# A helical minibinder on a DUF309 domain

The starting design was a 66-residue minibinder that laid its fourth helix against a largely helical site on a DUF309 domain-containing protein from a Poribacteria bacterium.

Target sequence: MSTRPSESMDKKAALKKGIQEFNDGDYFECHETLEDVWMIEVGPDRPFYQGLLQLSVGCFHLLNRNYVGAESQWSKAHTKLIAFGDQHLGVELKALTEGILRCQEMLAMVQNGQRKNFDPSIIPHIQYT

Starting binder: MEVLKEVKDPEKREELRRELERVIREAREKKWTPKELKKALYEIFQRFGLGYQAFDAFFEIMDALR

In silico complex, binder last:
Amino acid sequence: MSTRPSESMDKKAALKKGIQEFNDGDYFECHETLEDVWMIEVGPDRPFYQGLLQLSVGCFHLLNRNYVGAESQWSKAHTKLIAFGDQHLGVELKALTEGILRCQEMLAMVQNGQRKNFDPSIIPHIQYT
Amino acid sequence: MEVLKEVKDPEKREELRRELERVIREAREKKWTPKELKKALYEIFQRFGLGYQAFDAFFEIMDALR
């Protein structure tokens, strides 16, 4: 595995940490953790890490009421994550990507006036084994 | 850059393009850390009311610099 000359990283531990941060609702922290992995990843998993961190950035934007940013990042996250099938690196992606779609649907209703508020409880938890 | 397509006003899009080119050139010349680059990008995009797009610009630039 390629790393930056001055850095070393246990990517498995970083993935676990980022998932825990996401599931705790610490979306900015999750994005920072996963971004560090993404920066050193040179193989086919690079878009997997980017998809997860973009999901977290989208949730961060949602909580800051930046709905355009949330939708944009969630769309990019979904596109990247569905390429990895139903499970990847211990992450259950089918439930996660279906959860992203539900978030996009609710956000669209908020943006077109069919809903007043986004209900953040529908943000999926990342299932990891 | 794909992030420029999200700016519909041609004058603002060209101004943003120039700012991004300046920041990228400076980052290369001064060998900025990724955090320094990300901060500069965030500051630029905030001036255009587009702070969320700084993340996409960062991804694109880091990929181009690899």

Along helix 4, the binder's Tyr52, Phe55, Phe58, Phe59 and Met62 met a target surface that included His31, Glu35, Trp38, Leu53, Val57 and His61. Around them, the binder's Glu6 and Asp56 formed salt bridges with target Lys76, its Lys38 with target Glu35, and its Asp63 with target Arg46.

Nothing here was measured: the interfaces were built by a model, and effects on binding were predicted by scoring them. Each candidate carried one mutation in the binder and was compared with the incumbent, the best design up to that point.

## Helix 4 and its flanking salt bridges

The first candidate, p.Gly51Phe, replaced a helix 4 glycine that had no steady contact with the target. It was expected to leave binding about the same. The phenylalanine found no partner either, so its bulk apparently went unused.

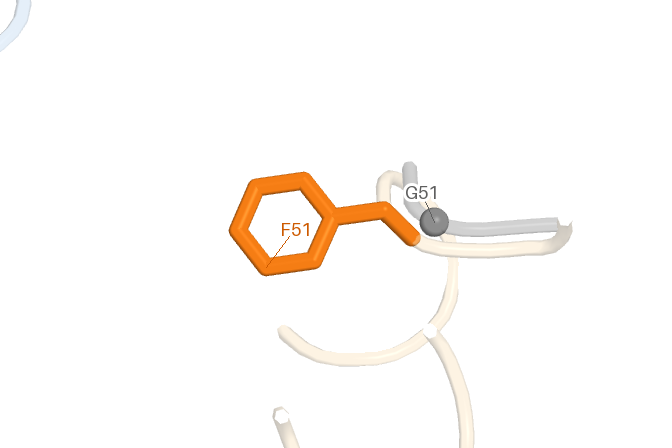
p.Gly51Phe, with no target residue near enough to draw; in close-ups the old side chain is gray, the new one orange and target residues blue. Only one of the repeated predictions is pictured each time, with dashes for its possible hydrogen bonds; the text goes by what most predictions agree on, which may be fewer bonds.

In helix 3, p.Lys38Ser removed a lysine that hydrogen-bonded to target His31 and lay against target Glu35, pairing with its charge. This was expected to hurt, and the binder could no longer be placed reliably. Serine probably lacked both the reach and the charge to engage the glutamate.

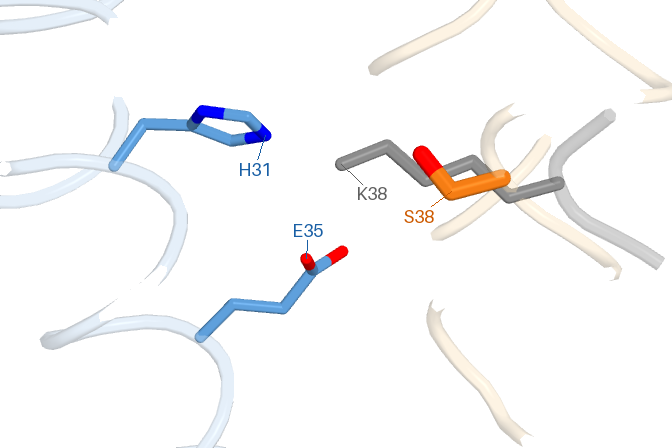
p.Lys38Ser, with target His31 and Glu35.

The mutation p.Phe59Tyr added a hydroxyl to a ring nestled among target Trp38, Gln50, Leu53 and Gln54. Little change was expected. Tyrosine kept these neighbors except Gln50, suggesting that this design could accommodate the slightly longer ring.

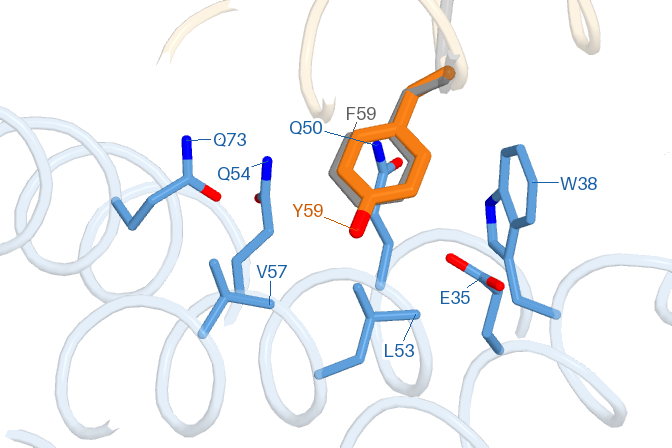
p.Phe59Tyr among target Glu35, Trp38, Gln50, Leu53, Gln54, Val57 and Gln73.

In helix 1, p.Glu6Met exchanged a salt-bridge partner of target Lys76 for a neutral side chain. The exchange was expected to hurt, and it left the binding geometry uncertain. Losing a negative charge near the lysine was one plausible cause, though glutamate may also have suited the binder's own surface better.

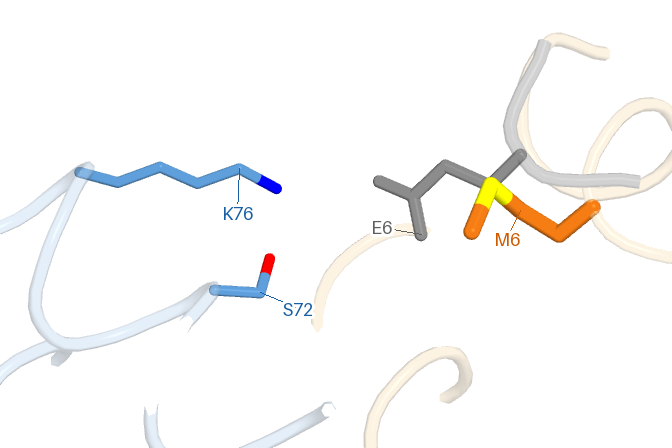
p.Glu6Met, with target Ser72 and Lys76.

The candidate p.Phe58Tyr altered a helix 4 ring that rested against target Glu35. It was expected to hurt binding. No dependable pose emerged to show why; the hydroxyl may have been crowded or buried without a partner.

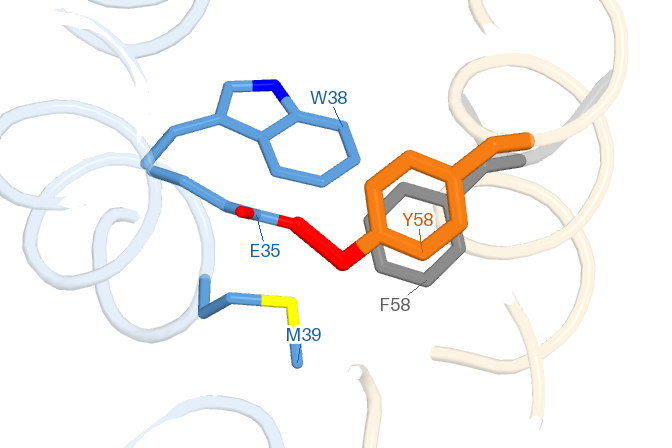
p.Phe58Tyr near target Glu35, Trp38 and Met39.

## The two ends of helix 4

Near the start of helix 4, p.Tyr52Phe took the hydroxyl off a ring touching target His61, Val68 and Gly69. The expected effect was negligible. Phenylalanine lay against target His61 and Asn66, so the hydroxyl seemed dispensable. The bridge from binder Glu6 to target Lys76 also vanished, which suggested that this bridge alone did not explain the cost of mutating Glu6.

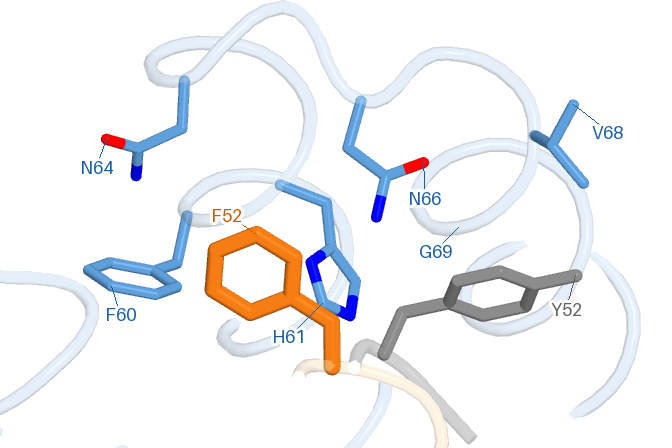
p.Tyr52Phe, with target Phe60, His61, Asn64, Asn66, Val68 and Gly69.

Just beyond the other end, p.Arg66Leu replaced the binder's terminal arginine, which hydrogen-bonded to the backbone of target Met39 and leaned on target Arg46 despite their like charges. Binding was expected to hold roughly level. Leucine kept the contact with Arg46, while the Glu6 bridge again disappeared. In this design, relief from repulsion may have offset the lost hydrogen bond.

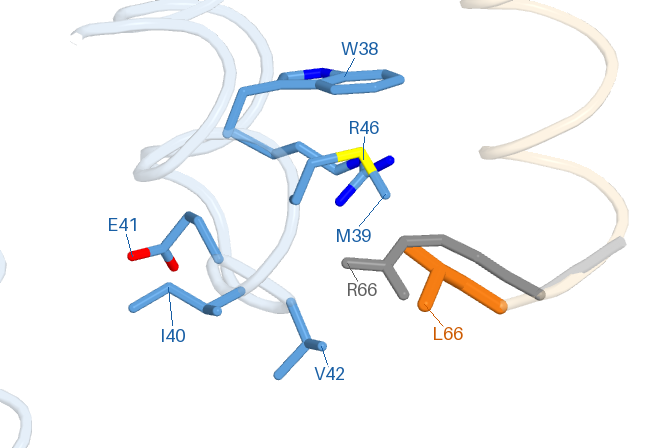
p.Arg66Leu, with target Trp38, Met39, Ile40, Glu41, Val42 and Arg46.

## Around target Glu35 and Trp38

With p.Lys38Ile, a branched hydrocarbon took the place of the binder lysine that engaged target His31 and Glu35. The mutation was expected to hurt, and no convincing placement was found. Isoleucine offered bulk but could form neither of the polar interactions.

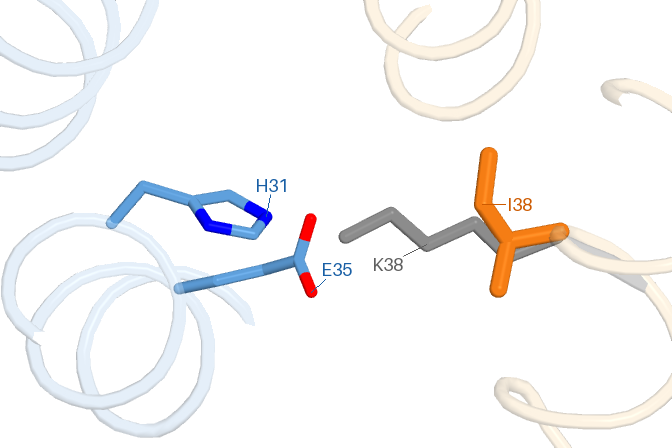
p.Lys38Ile, laid onto the earlier design's pose, with target His31 and Glu35.

The candidate p.Lys38Arg kept a positive charge facing the same two target residues. It too was expected to hurt, with the pose again unresolved. Charge alone therefore seemed insufficient: taken together, the three replacements suggested a need for lysine's slender chain and compact charged tip.

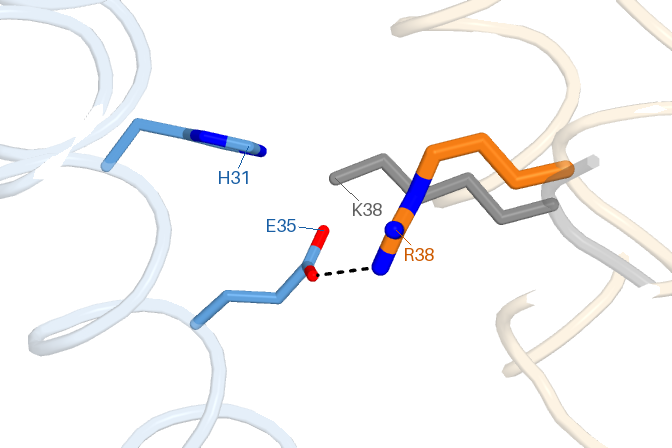
p.Lys38Arg, with target His31 and Glu35.

Next, p.Phe59Val shrank the binder side chain held by target Trp38, Gln50, Leu53 and Gln54. This was expected to hurt, and the binder had no well-defined seat. Valine was probably too short to fill the space an aromatic ring had occupied, and it is also less favorable in a helix.

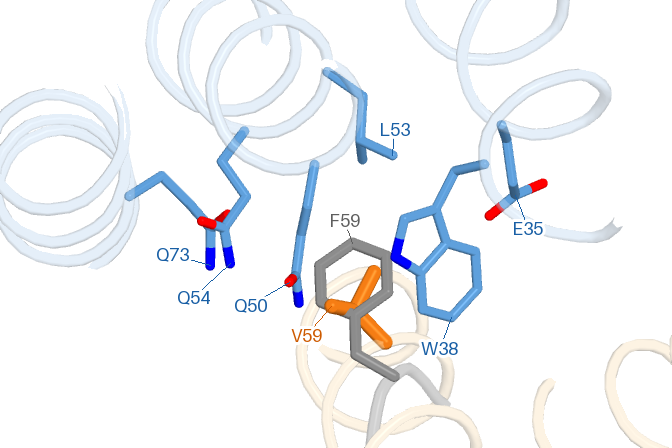
p.Phe59Val among target Glu35, Trp38, Gln50, Leu53, Gln54 and Gln73.

## The Val57 patch and the binder's first helix

The mutation p.Phe55Met put a flexible chain in place of a helix 4 ring that touched target His31, Val57 and His61. It was expected to help, and this candidate became the incumbent. Methionine retained only the Val57 contact, so the gain did not come from touching more residues. A narrower side chain may have let the helix settle more comfortably.

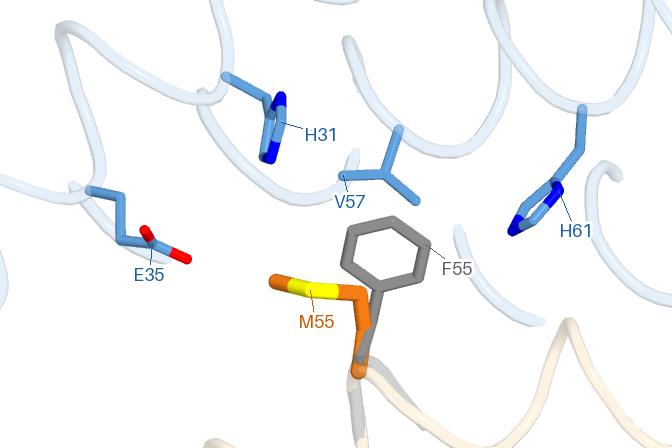
p.Phe55Met, with target His31, Glu35, Val57 and His61.

On that background, p.Leu4Phe enlarged a helix 1 residue with no lasting target contact. This was also expected to help, and the new incumbent carried both Phe4 and Met55. Phe4 itself stayed clear of the target. Elsewhere, binder Tyr42 gained a hydrogen bond to target Glu35 and binder Tyr52 regained contact with target His61. Binder Lys38 came to rest on target Met39 while losing its hydrogen bond to His31. The effect was presumably indirect, perhaps through packing between the binder's helices.

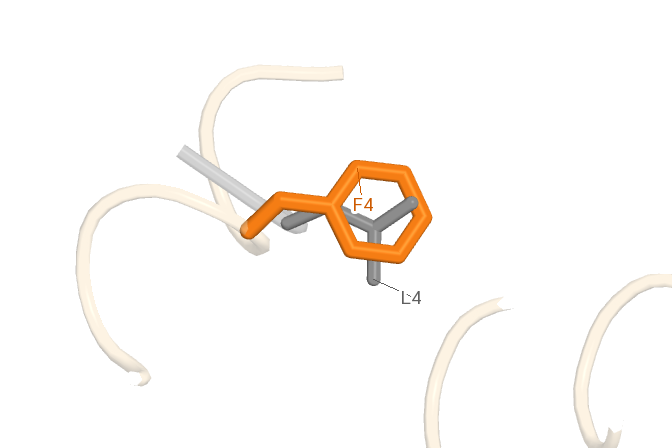
p.Leu4Phe, with the old binder laid onto the new pose and no target residue near enough to draw.

## The C-terminus and the rings near Trp38

In this incumbent, binder Arg66 still lay against target Arg46 but lacked the hydrogen bond to Met39. Its replacement in p.Arg66Trp was expected to hurt greatly. Tryptophan made no stable contact, and the binder shifted. Its Met55, Phe58 and Phe59 picked up target His31, Met39 and Val57, respectively, but its Tyr42 left target Glu35, Tyr52 left His61, and Asp56 stopped packing against Lys76. The new contacts apparently did not compensate for those lost.

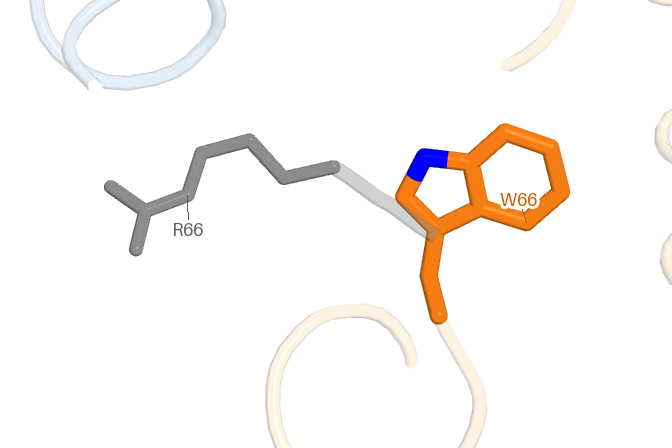
p.Arg66Trp, with the old binder laid onto the new pose and no target residue near enough to draw.

The mutation p.Phe59Tyr was then revisited, with the binder's ring still among target Trp38, Gln50, Leu53 and Gln54. This time it was expected to hurt badly, and no trustworthy pose was obtained. The hydroxyl tolerated in the starting design may have had less room once Phe4 and Met55 were present.

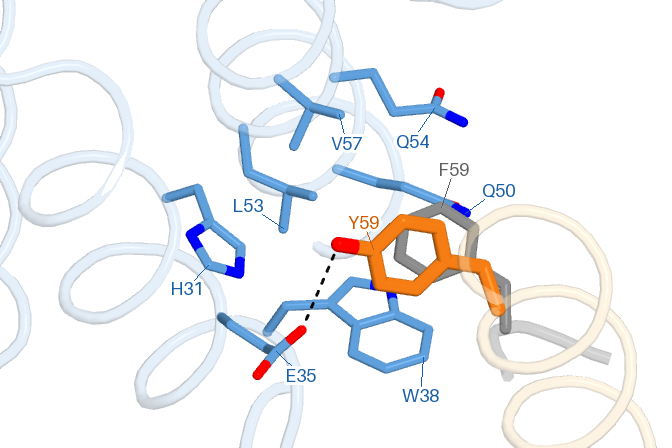
p.Phe59Tyr among target His31, Glu35, Trp38, Gln50, Leu53, Gln54 and Val57.

Also repeated was p.Arg66Leu, which removed the positive charge next to target Arg46. Neutral before, it was now expected to hurt substantially, and the binder's placement became doubtful. The contacts did not explain the difference, but tolerance in one design clearly did not carry over to another.

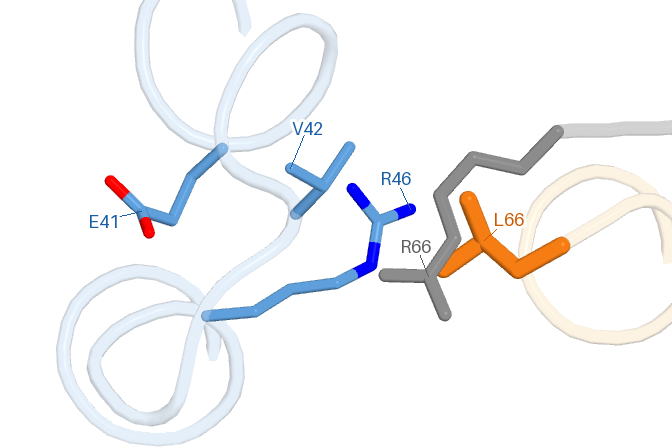
p.Arg66Leu, with target Glu41, Val42 and Arg46.

In p.Phe58Lys, a positive charge replaced the binder ring lying on target Glu35. The mutation was expected to hurt a great deal. Lys58 did form a salt bridge with Glu35, but binder Tyr42 lost its hydrogen bond to that glutamate and binder Lys38 lost contact with target Met39. The new pair probably competed with existing interactions while giving up a nonpolar surface that, judging also from the tyrosine variant, suited this position.

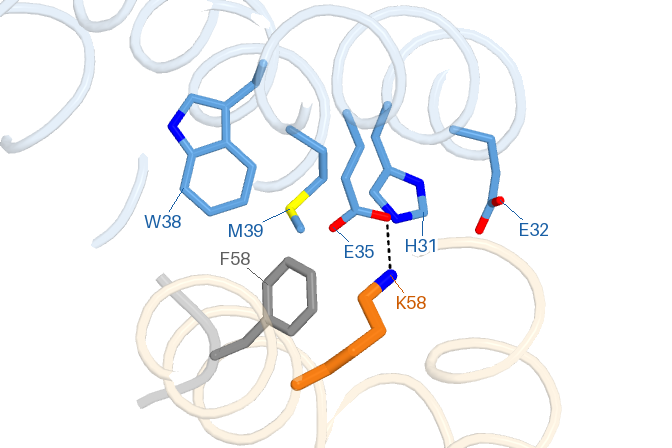
p.Phe58Lys, with target His31, Glu32, Glu35, Trp38 and Met39.

The candidate p.Arg66Gln set a neutral polar side chain where the binder's arginine had met target Arg46. It was expected to hurt severely and gave no credible pose. This incumbent thus favored arginine over aromatic, aliphatic and polar alternatives. Arginines can stack despite their charges, which may have mattered more here than in the starting design.

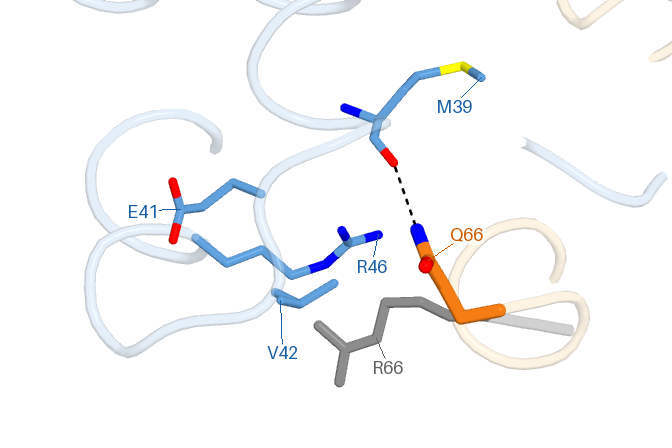
p.Arg66Gln, with target Met39, Glu41, Val42 and Arg46.

## The surface by Phe28 and Phe60

The mutation p.Tyr52Met replaced a binder ring whose only partner by then was target His61. It was expected to help greatly and joined Phe4 and Met55 in a new incumbent. Met52 settled among target Phe28, His31, Val57 and Phe60, while binder Met55 gained target His31 and binder Phe58 gained target Trp38. The flexible chain probably reached a largely hydrophobic recess that neither tyrosine nor, in the starting background, phenylalanine had entered.

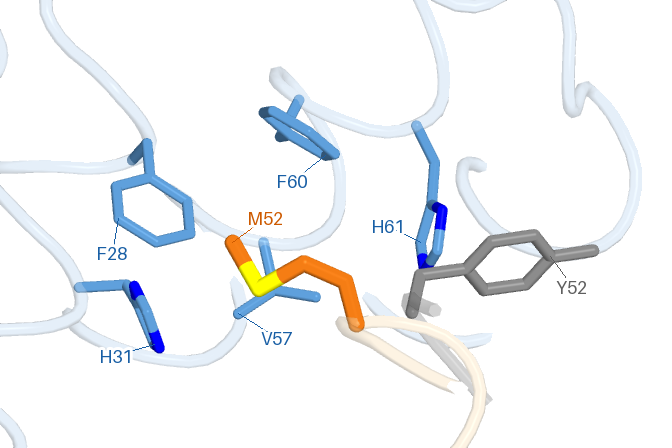
p.Tyr52Met, with the old binder laid onto the new pose, among target Phe28, His31, Val57, Phe60 and His61.

Next door, p.Gly51Phe again added a ring where the binder's glycine made no persistent contact. Now it was expected to hurt heavily. Phe51 reached target Phe28, but the binder moved and its Met52 lost target Phe28, His31 and Val57. New contacts formed from binder Pro34 to target Met39, binder Lys35 to target Asp36, and binder Lys38 to the backbone of target Glu32. A ring that had been harmless beside Tyr52 seemed to displace Met52 from its recess.

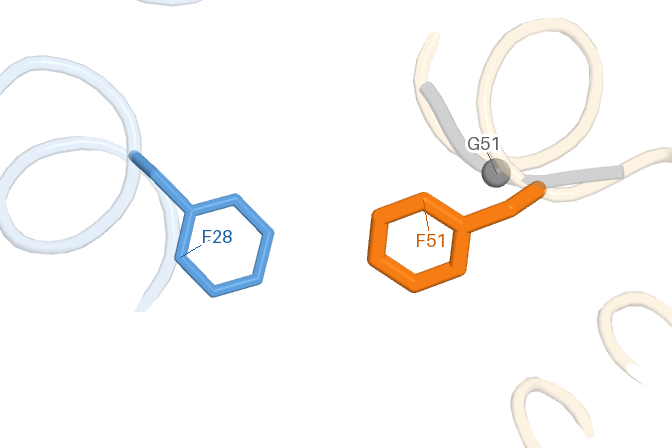
p.Gly51Phe, with target Phe28.

## The interface as a whole

The best design was p.Leu4Phe+p.Tyr52Met+p.Phe55Met. It was expected to bind far better than the starting design, and its interface was modelled with confidence.

Final binder: MEVFKEVKDPEKREELRRELERVIREAREKKWTPKELKKALYEIFQRFGLGMQAMDAFFEIMDALR

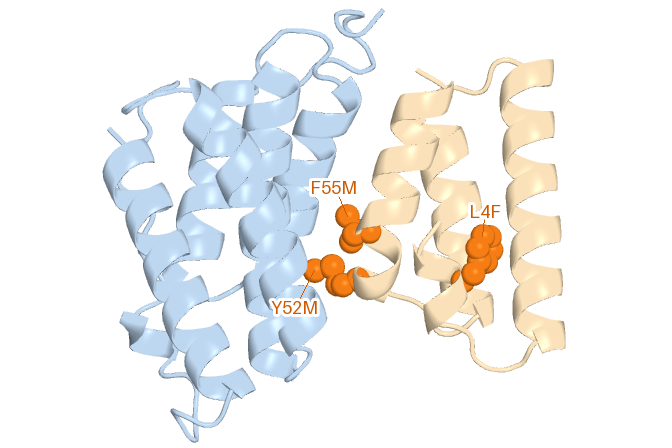
The final complex, with the target pale blue, the binder pale orange and the side chains that differ from the start as orange spheres.

The predictions favored a nonpolar face on the binder's helix 4. Flexible methionines suited positions 52 and 55, both meeting target His31 and Val57, with Met52 extending to Phe28 and Phe60. Phenylalanine suited positions 58 and 59, which joined Met62 around target Trp38. Away from the target, phenylalanine was preferred to leucine at position 4.

Around that face, the predictions favored lysine at binder position 38, paired in the final model with target Glu35 and Asp36, and arginine at 66, against target Arg46. Glutamate fared better than methionine at 6, although its salt bridge did not persist. Binder Tyr42 bonded to target Glu35, Asp56 to target Gln73 and Lys76, and Asp63 to target Arg46, but these positions, like Met62, were never varied.

The predictions argued against a bulky residue at 51 beside Met52, a hydroxyl or positive charge at 58, a small side chain at 59, and any tested substitute for Lys38. Tyrosine at 59 and leucine at 66 were tolerated in the starting design but were expected to hurt greatly once Phe4 and Met55 were in place.